Fitting a minibinder to Stage V sporulation protein G

The site on Stage V sporulation protein G from Fibrobacter poses a problem of mixed chemistry. Its strands carry oily side chains alongside positively charged arginines, and its loops mix aromatic rings and prolines with polar groups. A binder has to cover the oily parts while making up for the water it strips from the polar ones.

Here, mutants of an 87-residue minibinder are each compared with the reference, meaning the best design so far. All structures and outcomes are computed predictions, untested by experiment.

Target sequence: MNYMTMKKAELVAKINELESSINNGNKAAAFDCLSVTNVQVFPFKEGPSIGHMKGLAVVVLNDQMMIRGLRIMDGENGLYVGYPNDPFYKGEDFRCICNPITRLLREHIETCVLEKYQAAIAA

Starting binder sequence: SRKEDERRNRQLIIFTSKILIDAPTMEGWDEIAEFARNLAIHAYKKTGDENAAQFAQDLQNLLTSGDSLEEKKAVVRKLLAEAKAAQ

Modelled complex:
């Protein structure tokens, strides 16, 4: 019995089995947790006074969903991320088209966007 | 008042036009233009100011054109000059 040949064939079969299991699990898991997989920032070169806005950002979640029109805002307690407003909303207050509804996701997006923003303005 | 709304909307047009002129890439230009168009739509819906509606239409036309970044900026420079002259 060729121990090296049997081990290689067994390893290859196990790798193929694991890869299939991972691919099936990865399809299901793609919707279990939202993660930022890409960020673009568009800093304003002048310090505009419109709402203390410092730039715009775009994020991609799970390589599958893009959110555009994120605002990089300079508030009293430092920089934060504002979410896109509905331009057709007729009420007197502001209403976002989309936003995170959990603190963990909000903090994750904010961290990713603000880290990219700080790197962009430091260059 | 109507005059205050028009002045505020004119400052919006001036501000966003300056950012558009300074945008270094078409990708950034497009993001800023969509943001500015949405602001102008909101301003029109809130105030009825036709200058905001016209600005939103001009930006929409630029967003759908095949013009180069510099050609788009040239149009925005004209829009900026018109807004400044109306002050």
């Amino acid at each position: 019995m060729n121990y090296m040949t049997m081990k290689k064939a067994e390893l290859v079969a196990k790798i193929n089995e694991l890869e299939s299991s991972i691919n099936n699990g990865n399809k299901a898991a793609a919707f279990d947790c939202l993660s930022v997989t890409n960020v673009q920032v568009f800093p304003f070169k002048e310090g505009p006074s419109i709402g203390h806005m410092k730039g715009l950002a775009v994020v991609v979640l799970n390589d599958q969903m893009m959110i555009r029109g994120l605002r990089i805002m300079d508030g009293e307690n430092g920089l934060y991320v504002g979410y896109p407003n509905d331009p057709f909303y007729k009420g007197e207050d502001f209403r976002c088209i989309c936003n995170p509804i959990t603190r963990l996701l909000r903090e994750h997006i904010e961290t990713c966007v603000l880290e990219k923003y700080q790197a962009a303005i430091a260059a | 008042s109507r005059k205050e709304d028009e002045r505020r909307n004119r400052q919006l047009i001036i501000f966003t036009s300056k950012i558009l002129i300074d945008a270094p890439t078409m990708e950034g230009w497009d993001e800023i233009a969509e943001f500015a168009r949405n602001l102008a739509i909101h301003a029109y819906k809130k105030t009825g100011d036709e200058n905001a509606a016209q600005f939103a239409q001009d930006l929409q036309n630029l967003l759908t054109s095949g013009d180069s970044l510099e050609e788009k900026k040239a149009v925005v420079r004209k829009l900026l000059a018109e807004a400044k002259a109306a002050q």

Mutations are always in the binder. Positions 15 to 22 lie in its first helix, and positions 27 to 46 in its second.

Binder Leu39 only grazes the target's Ile50. Does Leu39Glu help or hurt? Result: it is predicted to help, and the mutant becomes the reference. The glutamate forms a salt bridge with target Arg71, so the gain probably comes from giving an underused position a partner of opposite charge.

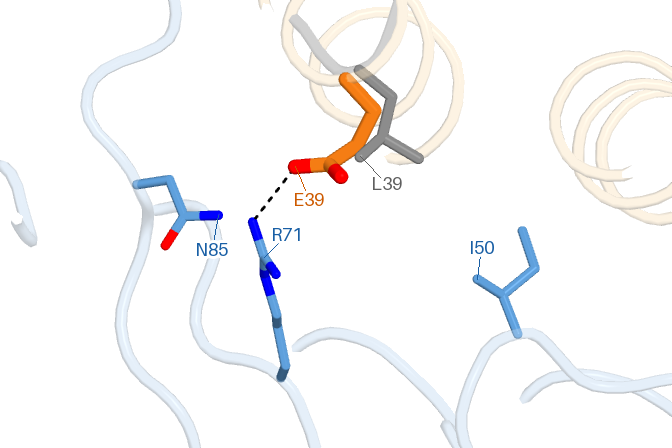
Leu39Glu, with the old side chain in gray, the new one in orange, and target Ile50, Arg71 and Asn85 in blue. Throughout, dashed lines are the polar contacts of just the one model drawn; the description keeps to bonds found in a majority of the models.

Binder Phe15 rests against target Phe44, Pro48, Ser49 and Ile50, while binder Glu27 hydrogen-bonds to target Gln40 and touches Phe42. How would you describe the impact of Phe15Arg/Glu27Val on binding? Result: strongly negative, most likely. No reliable bound arrangement emerges. Either the new charge on a largely nonpolar loop or the lost hydrogen bond could be responsible.

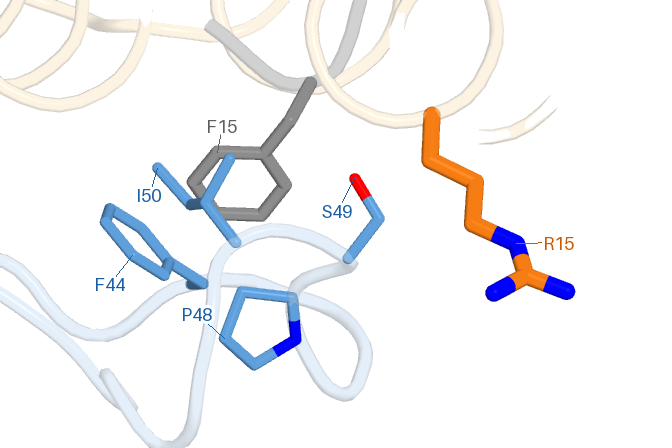
Phe15Arg beside target Phe44, Pro48, Ser49 and Ile50.

What does Glu27Leu alone do to binding, at that same spot beside target Gln40 and Phe42? Result: it greatly weakens predicted binding. Again the binder cannot be placed with confidence. Leucine, like valine, has no side-chain group to bond with Gln40, which suggests that this position needs a polar tip.

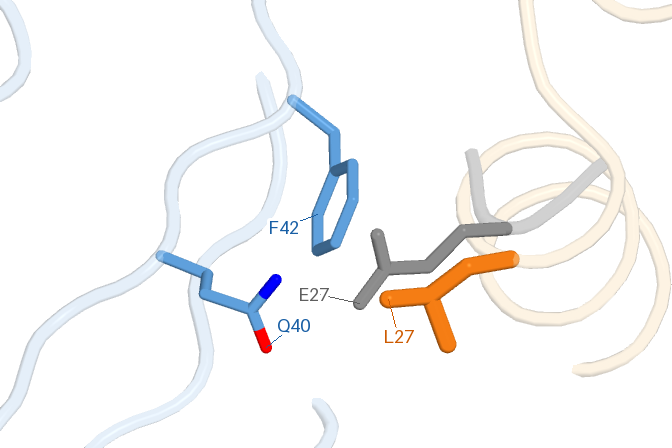
Glu27Leu beside target Gln40 and Phe42.

Binder Lys45 leans on Phe88 in a target loop. Does Lys45Val help or hurt? Result: it helps greatly in the prediction, and joins Leu39Glu in the reference. Valine touches target Phe88 and Lys90, and binder His42 gains hydrogen bonds to target Asn85 and the backbone of Tyr89. A compact, uncharged side chain may let this loop settle closer to the helix.

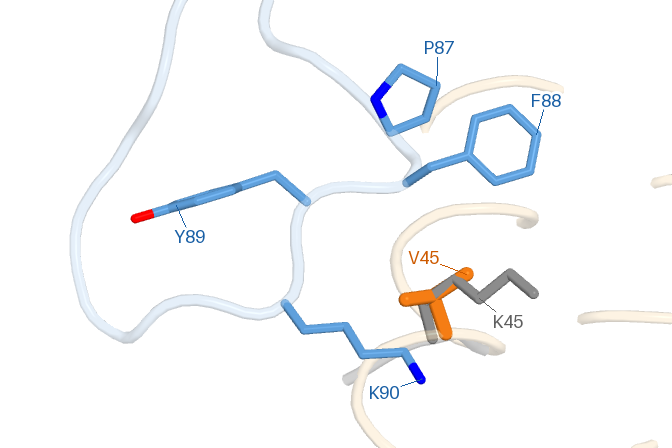
Lys45Val with target Pro87, Phe88, Tyr89 and Lys90.

Binder Ile19 touches target Phe44, and binder Asn38 touches target Pro87. What is the impact of Ile19Met/Asn38Ile on binding? Result: very negative, according to the prediction. Both new side chains keep those partners, while target Asn85 trades its hydrogen bond with binder His42 for one with Glu39. These small shifts do not explain so large a drop, and neither mutation can be singled out.

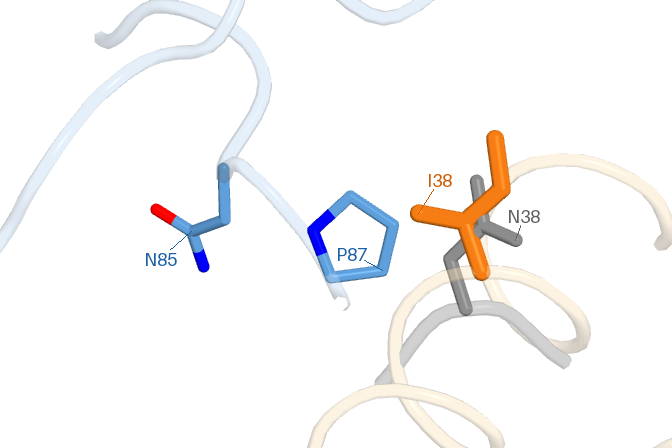
Asn38Ile near target Asn85 and Pro87.

Binder His42 sits against target Pro87 and hydrogen-bonds to Asn85 and the Tyr89 backbone. Does His42Gln help or hurt? Result: it is predicted to hurt. Glutamine keeps the Asn85 bond and the Pro87 contact but misses Tyr89. That backbone bond may depend on the way histidine's ring positions its nitrogens.

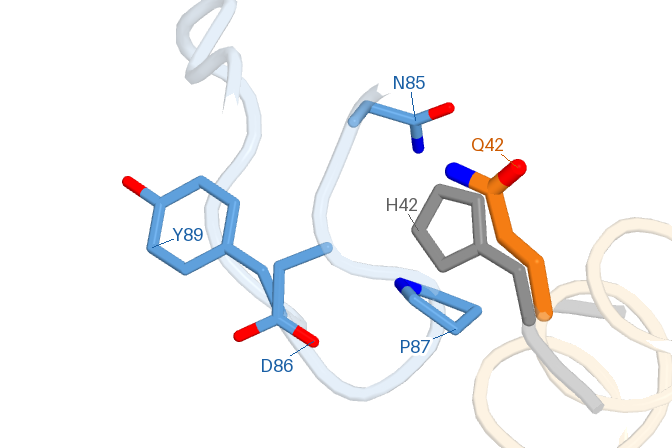
His42Gln with target Asn85, Asp86, Pro87 and Tyr89.

Binder Asp22 touches the target's Lys45, and binder Glu39 pairs with target Arg71. How would you describe the impact of Asp22Tyr/Glu39Trp? Result: sharply negative for modelled binding. The prediction settles on no dependable complex. Replacing the salt bridge with a bulky ring is a plausible cause, given the earlier gain from Glu39, though the tyrosine may contribute.

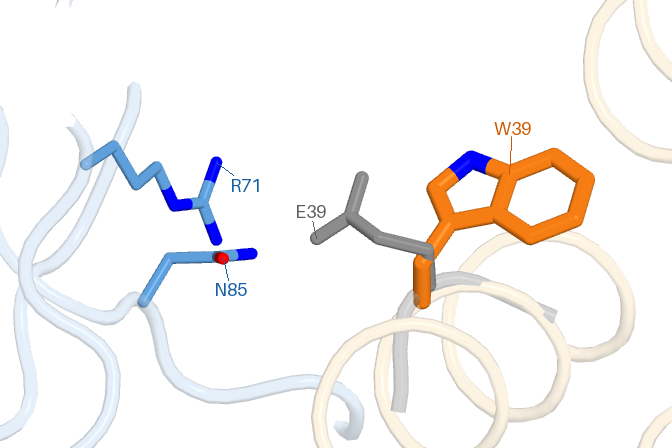
Glu39Trp laid onto the reference pose, with target Arg71 and Asn85.

Binder Ile41 nestles against target Pro87 and Phe88. What does Ile41Tyr do to binding? Result: it weakens computed binding. Tyrosine keeps only Phe88, and binder Asn38 also loses touch with Pro87. The larger ring seems to fit the loop less snugly than isoleucine does.

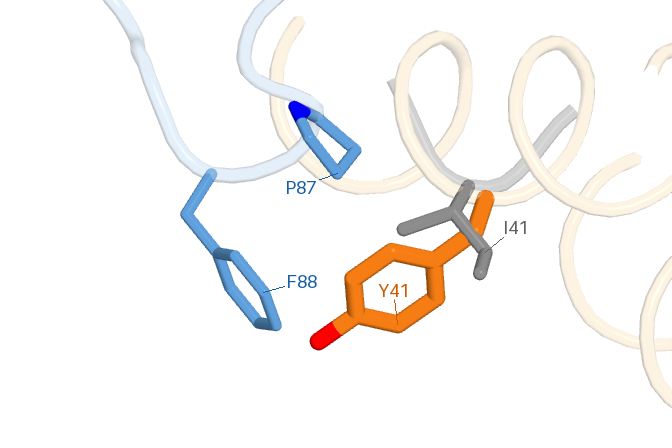
Ile41Tyr beside target Pro87 and Phe88.

Binder Lys18 just brushes target Ser49, while binder Lys46 hydrogen-bonds to the backbone of target Gly91. Does Lys18Ile/Lys46Glu help or hurt? Result: it is expected to hurt badly. No trustworthy placement is found. A glutamate side chain cannot donate lysine's hydrogen bond and might repel target Glu92, although the effect of Lys18Ile cannot be separated out.

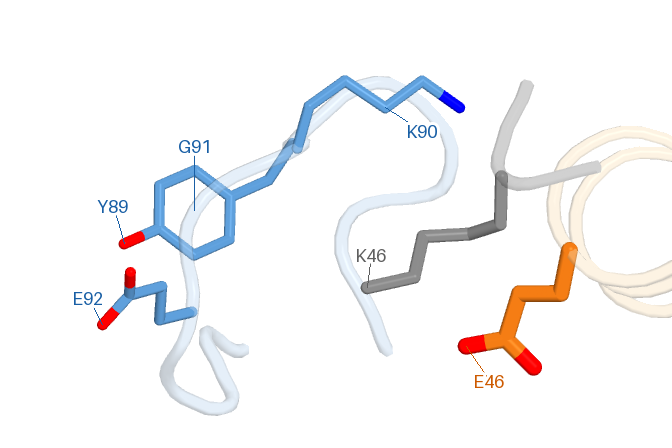
Lys46Glu with target Tyr89, Lys90, Gly91 and Glu92.

Back at binder Ile41, against target Pro87 and Phe88, what is the impact of Ile41Trp? Result: strongly negative, most likely. Tryptophan retains only Phe88, and farther away binder Phe15 loses contact with target Phe44. It fares worse than tyrosine, consistent with growing bulk nudging the binder out of position.

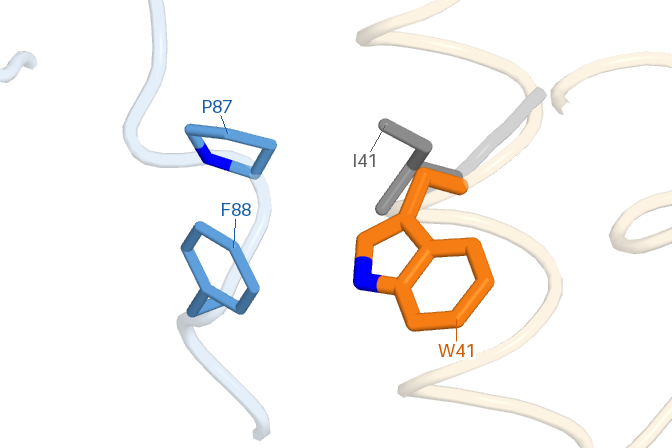
Ile41Trp beside target Pro87 and Phe88.

Binder Phe35 lies across target Met53, Leu56 and Arg71. What does Phe35Glu do to binding? Result: it severely weakens predicted binding. The binder's position becomes uncertain. Even with an arginine nearby, burying a carboxylate against methionine and leucine probably costs too much.

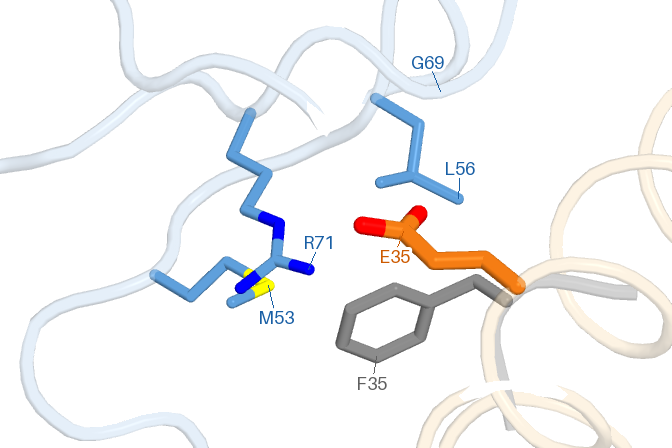
Phe35Glu laid onto the reference pose, with target Met53, Leu56, Gly69 and Arg71.

Does Phe35Gln, which offers a neutral side chain to those same target residues, help or hurt? Result: it hurts greatly in the prediction. The binder adopts a different pose, in which glutamine finds no consistent partner. Charge alone therefore seems not to be the problem, and the patch probably needs the ring's broad nonpolar surface.

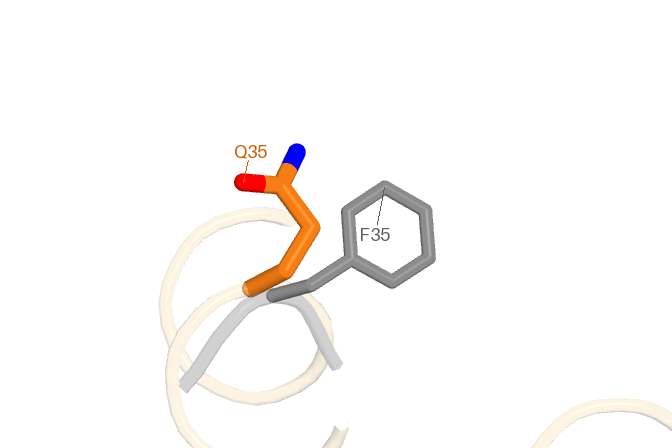
Phe35Gln with the old binder laid onto the new pose and no target residue close enough to draw.

Binder His42 touches target Pro87 and bonds to Asn85 and the Tyr89 backbone. How would you describe the impact of His42Phe? Result: heavily negative for computed binding. Phenylalanine still meets Pro87 but makes neither hydrogen bond. Since glutamine keeps some bonding and suffers less, a ring alone appears insufficient here.

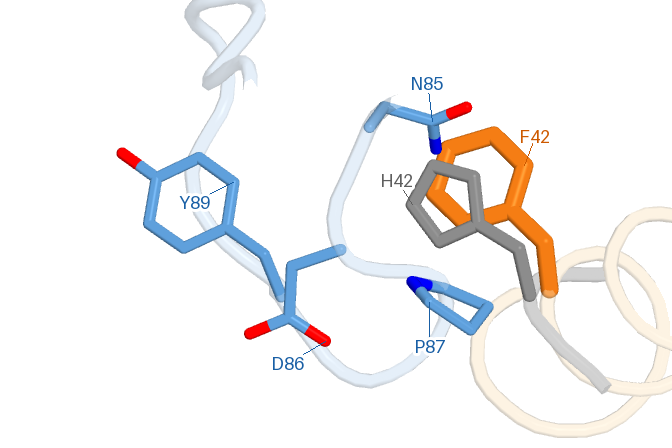
His42Phe with target Asn85, Asp86, Pro87 and Tyr89.

Binder Glu31 touches target Phe42 and Val58 and forms a salt bridge with Arg68, while binder Lys46 bonds to the backbone of target Gly91. What does Glu31Arg/Lys46Ser do to binding? Result: it is predicted to weaken binding drastically. No convincing complex appears. Arginine may repel Arg68, and serine may be too short to reach Gly91, but their shares of the loss are unknown.

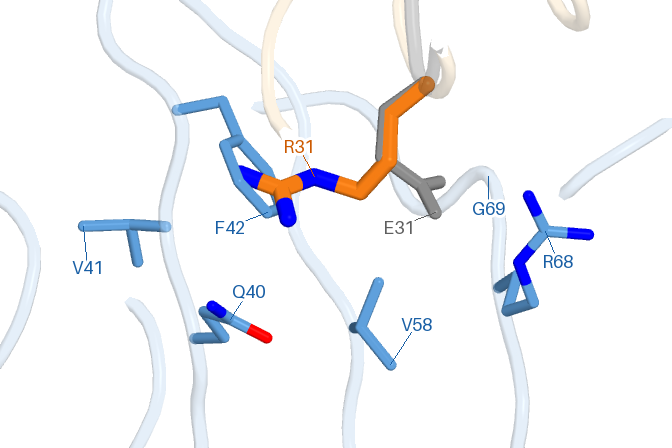
Glu31Arg laid onto the reference pose, with target residues including Phe42, Val58 and Arg68.

Does Lys46Phe, changing only the side chain that bonds to target Gly91, help or hurt? Result: it is expected to hurt a great deal. The ring rests on target Lys90, but the Gly91 bond disappears, as does the bond from binder His42 to target Asn85. Lysine's long reach and hydrogen-bonding tip probably help hold this loop.

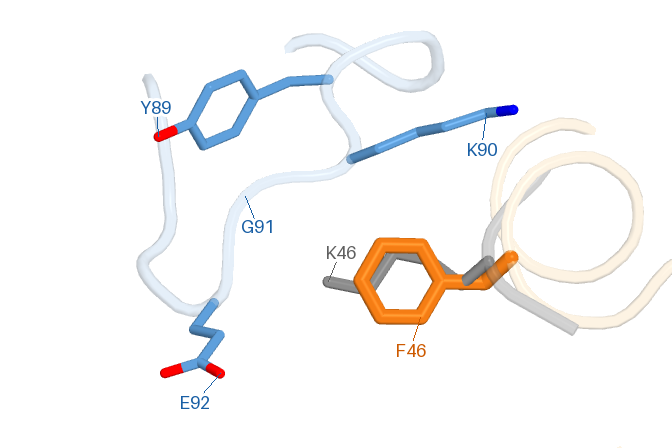
Lys46Phe with target Tyr89, Lys90, Gly91 and Glu92.

In the current reference, binder Phe15 touches target Phe44, Ser49 and Ile50, and binder Glu31 meets target Phe42 and Val58 while pairing with Arg68. What is the impact of Phe15Tyr/Glu31Val? Result: positive for predicted binding, and both mutations enter the reference. Tyrosine lies against target Pro48 and Ile50, and valine against target Phe42, Leu56 and Val58. Position 31 gives up its salt bridge, and binder His42 its bond to target Asn85, so neither appears essential. A better nonpolar fit on the strands may outweigh those losses, but the gain could also come from the tyrosine.

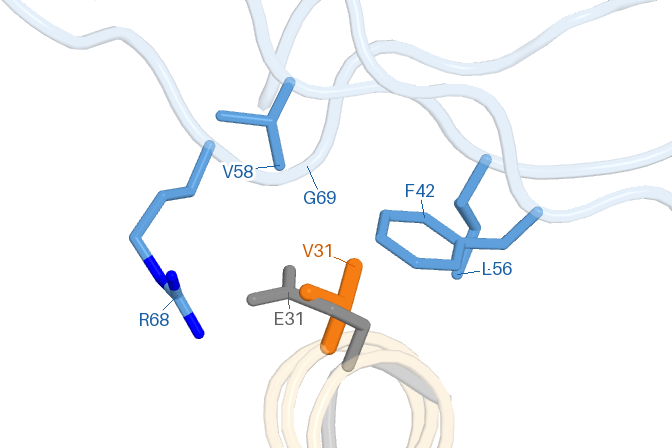
Glu31Val with target Phe42, Leu56, Val58, Arg68 and Gly69.

Binder Asn38 still lies against target Pro87. What does Asn38Val do to binding? Result: it greatly weakens modelled binding. Valine also touches Pro87, so the contacts offer no explanation. Both valine and the isoleucine tried earlier are nonpolar and branch close to the backbone, and either trait might suit this helical position poorly.

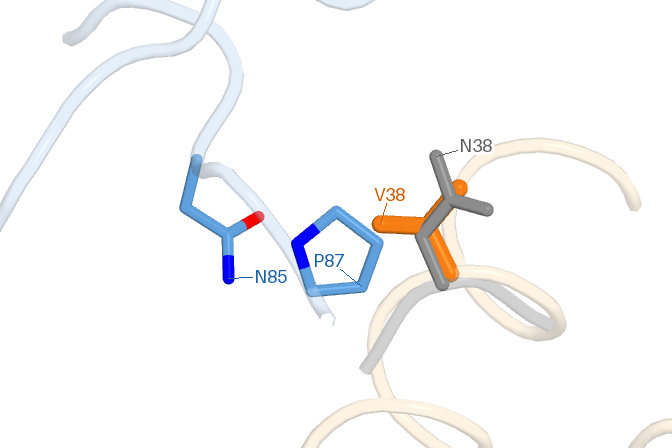
Asn38Val near target Asn85 and Pro87.

The best design overall carries Phe15Tyr/Glu31Val/Leu39Glu/Lys45Val. It ranks far above the start, and its interface is predicted with confidence.

Final binder sequence: SRKEDERRNRQLIIYTSKILIDAPTMEGWDVIAEFARNEAIHAYVKTGDENAAQFAQDLQNLLTSGDSLEEKKAVVRKLLAEAKAAQ

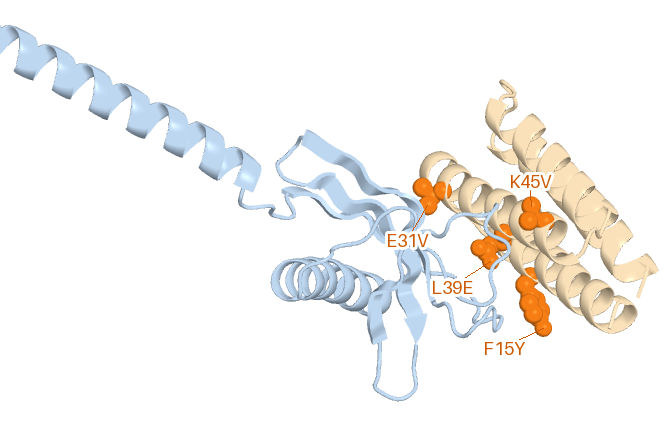
The final complex, with the target in pale blue, the binder in pale orange and side chains that differ from the start as orange spheres.

For this target, the predictions favor a nonpolar center. Binder Phe35 covers target Met53, Leu56 and Arg71, and both polar replacements fare very poorly. Binder Val31 and Ile32 extend that surface over target Phe42, Phe44, Leu56 and Val58, while binder Tyr15 and Ile19 meet the target loop from Phe44 to Ile50. Tyr15 and Val31 are supported only as a pair.

Around the center, they favor well-matched polar groups: binder Glu27 for target Gln40, and binder Glu39 for target Arg71. Binder Glu34 pairs with target Arg68, though no mutant tests it. Along the target loop from Asn85 to Gly91, the preferred binder residues are asparagine at 38, compact aliphatic side chains at 41 and 45, and His42 and Lys46 to hydrogen-bond with the loop's backbone.

The changes to avoid, by these predictions, are polar side chains at binder position 35, large rings at 41, and nonpolar replacements at 27, 38, 42 and 46. Charge reversals at 31 and 46 also look risky, although each appears only alongside another mutation.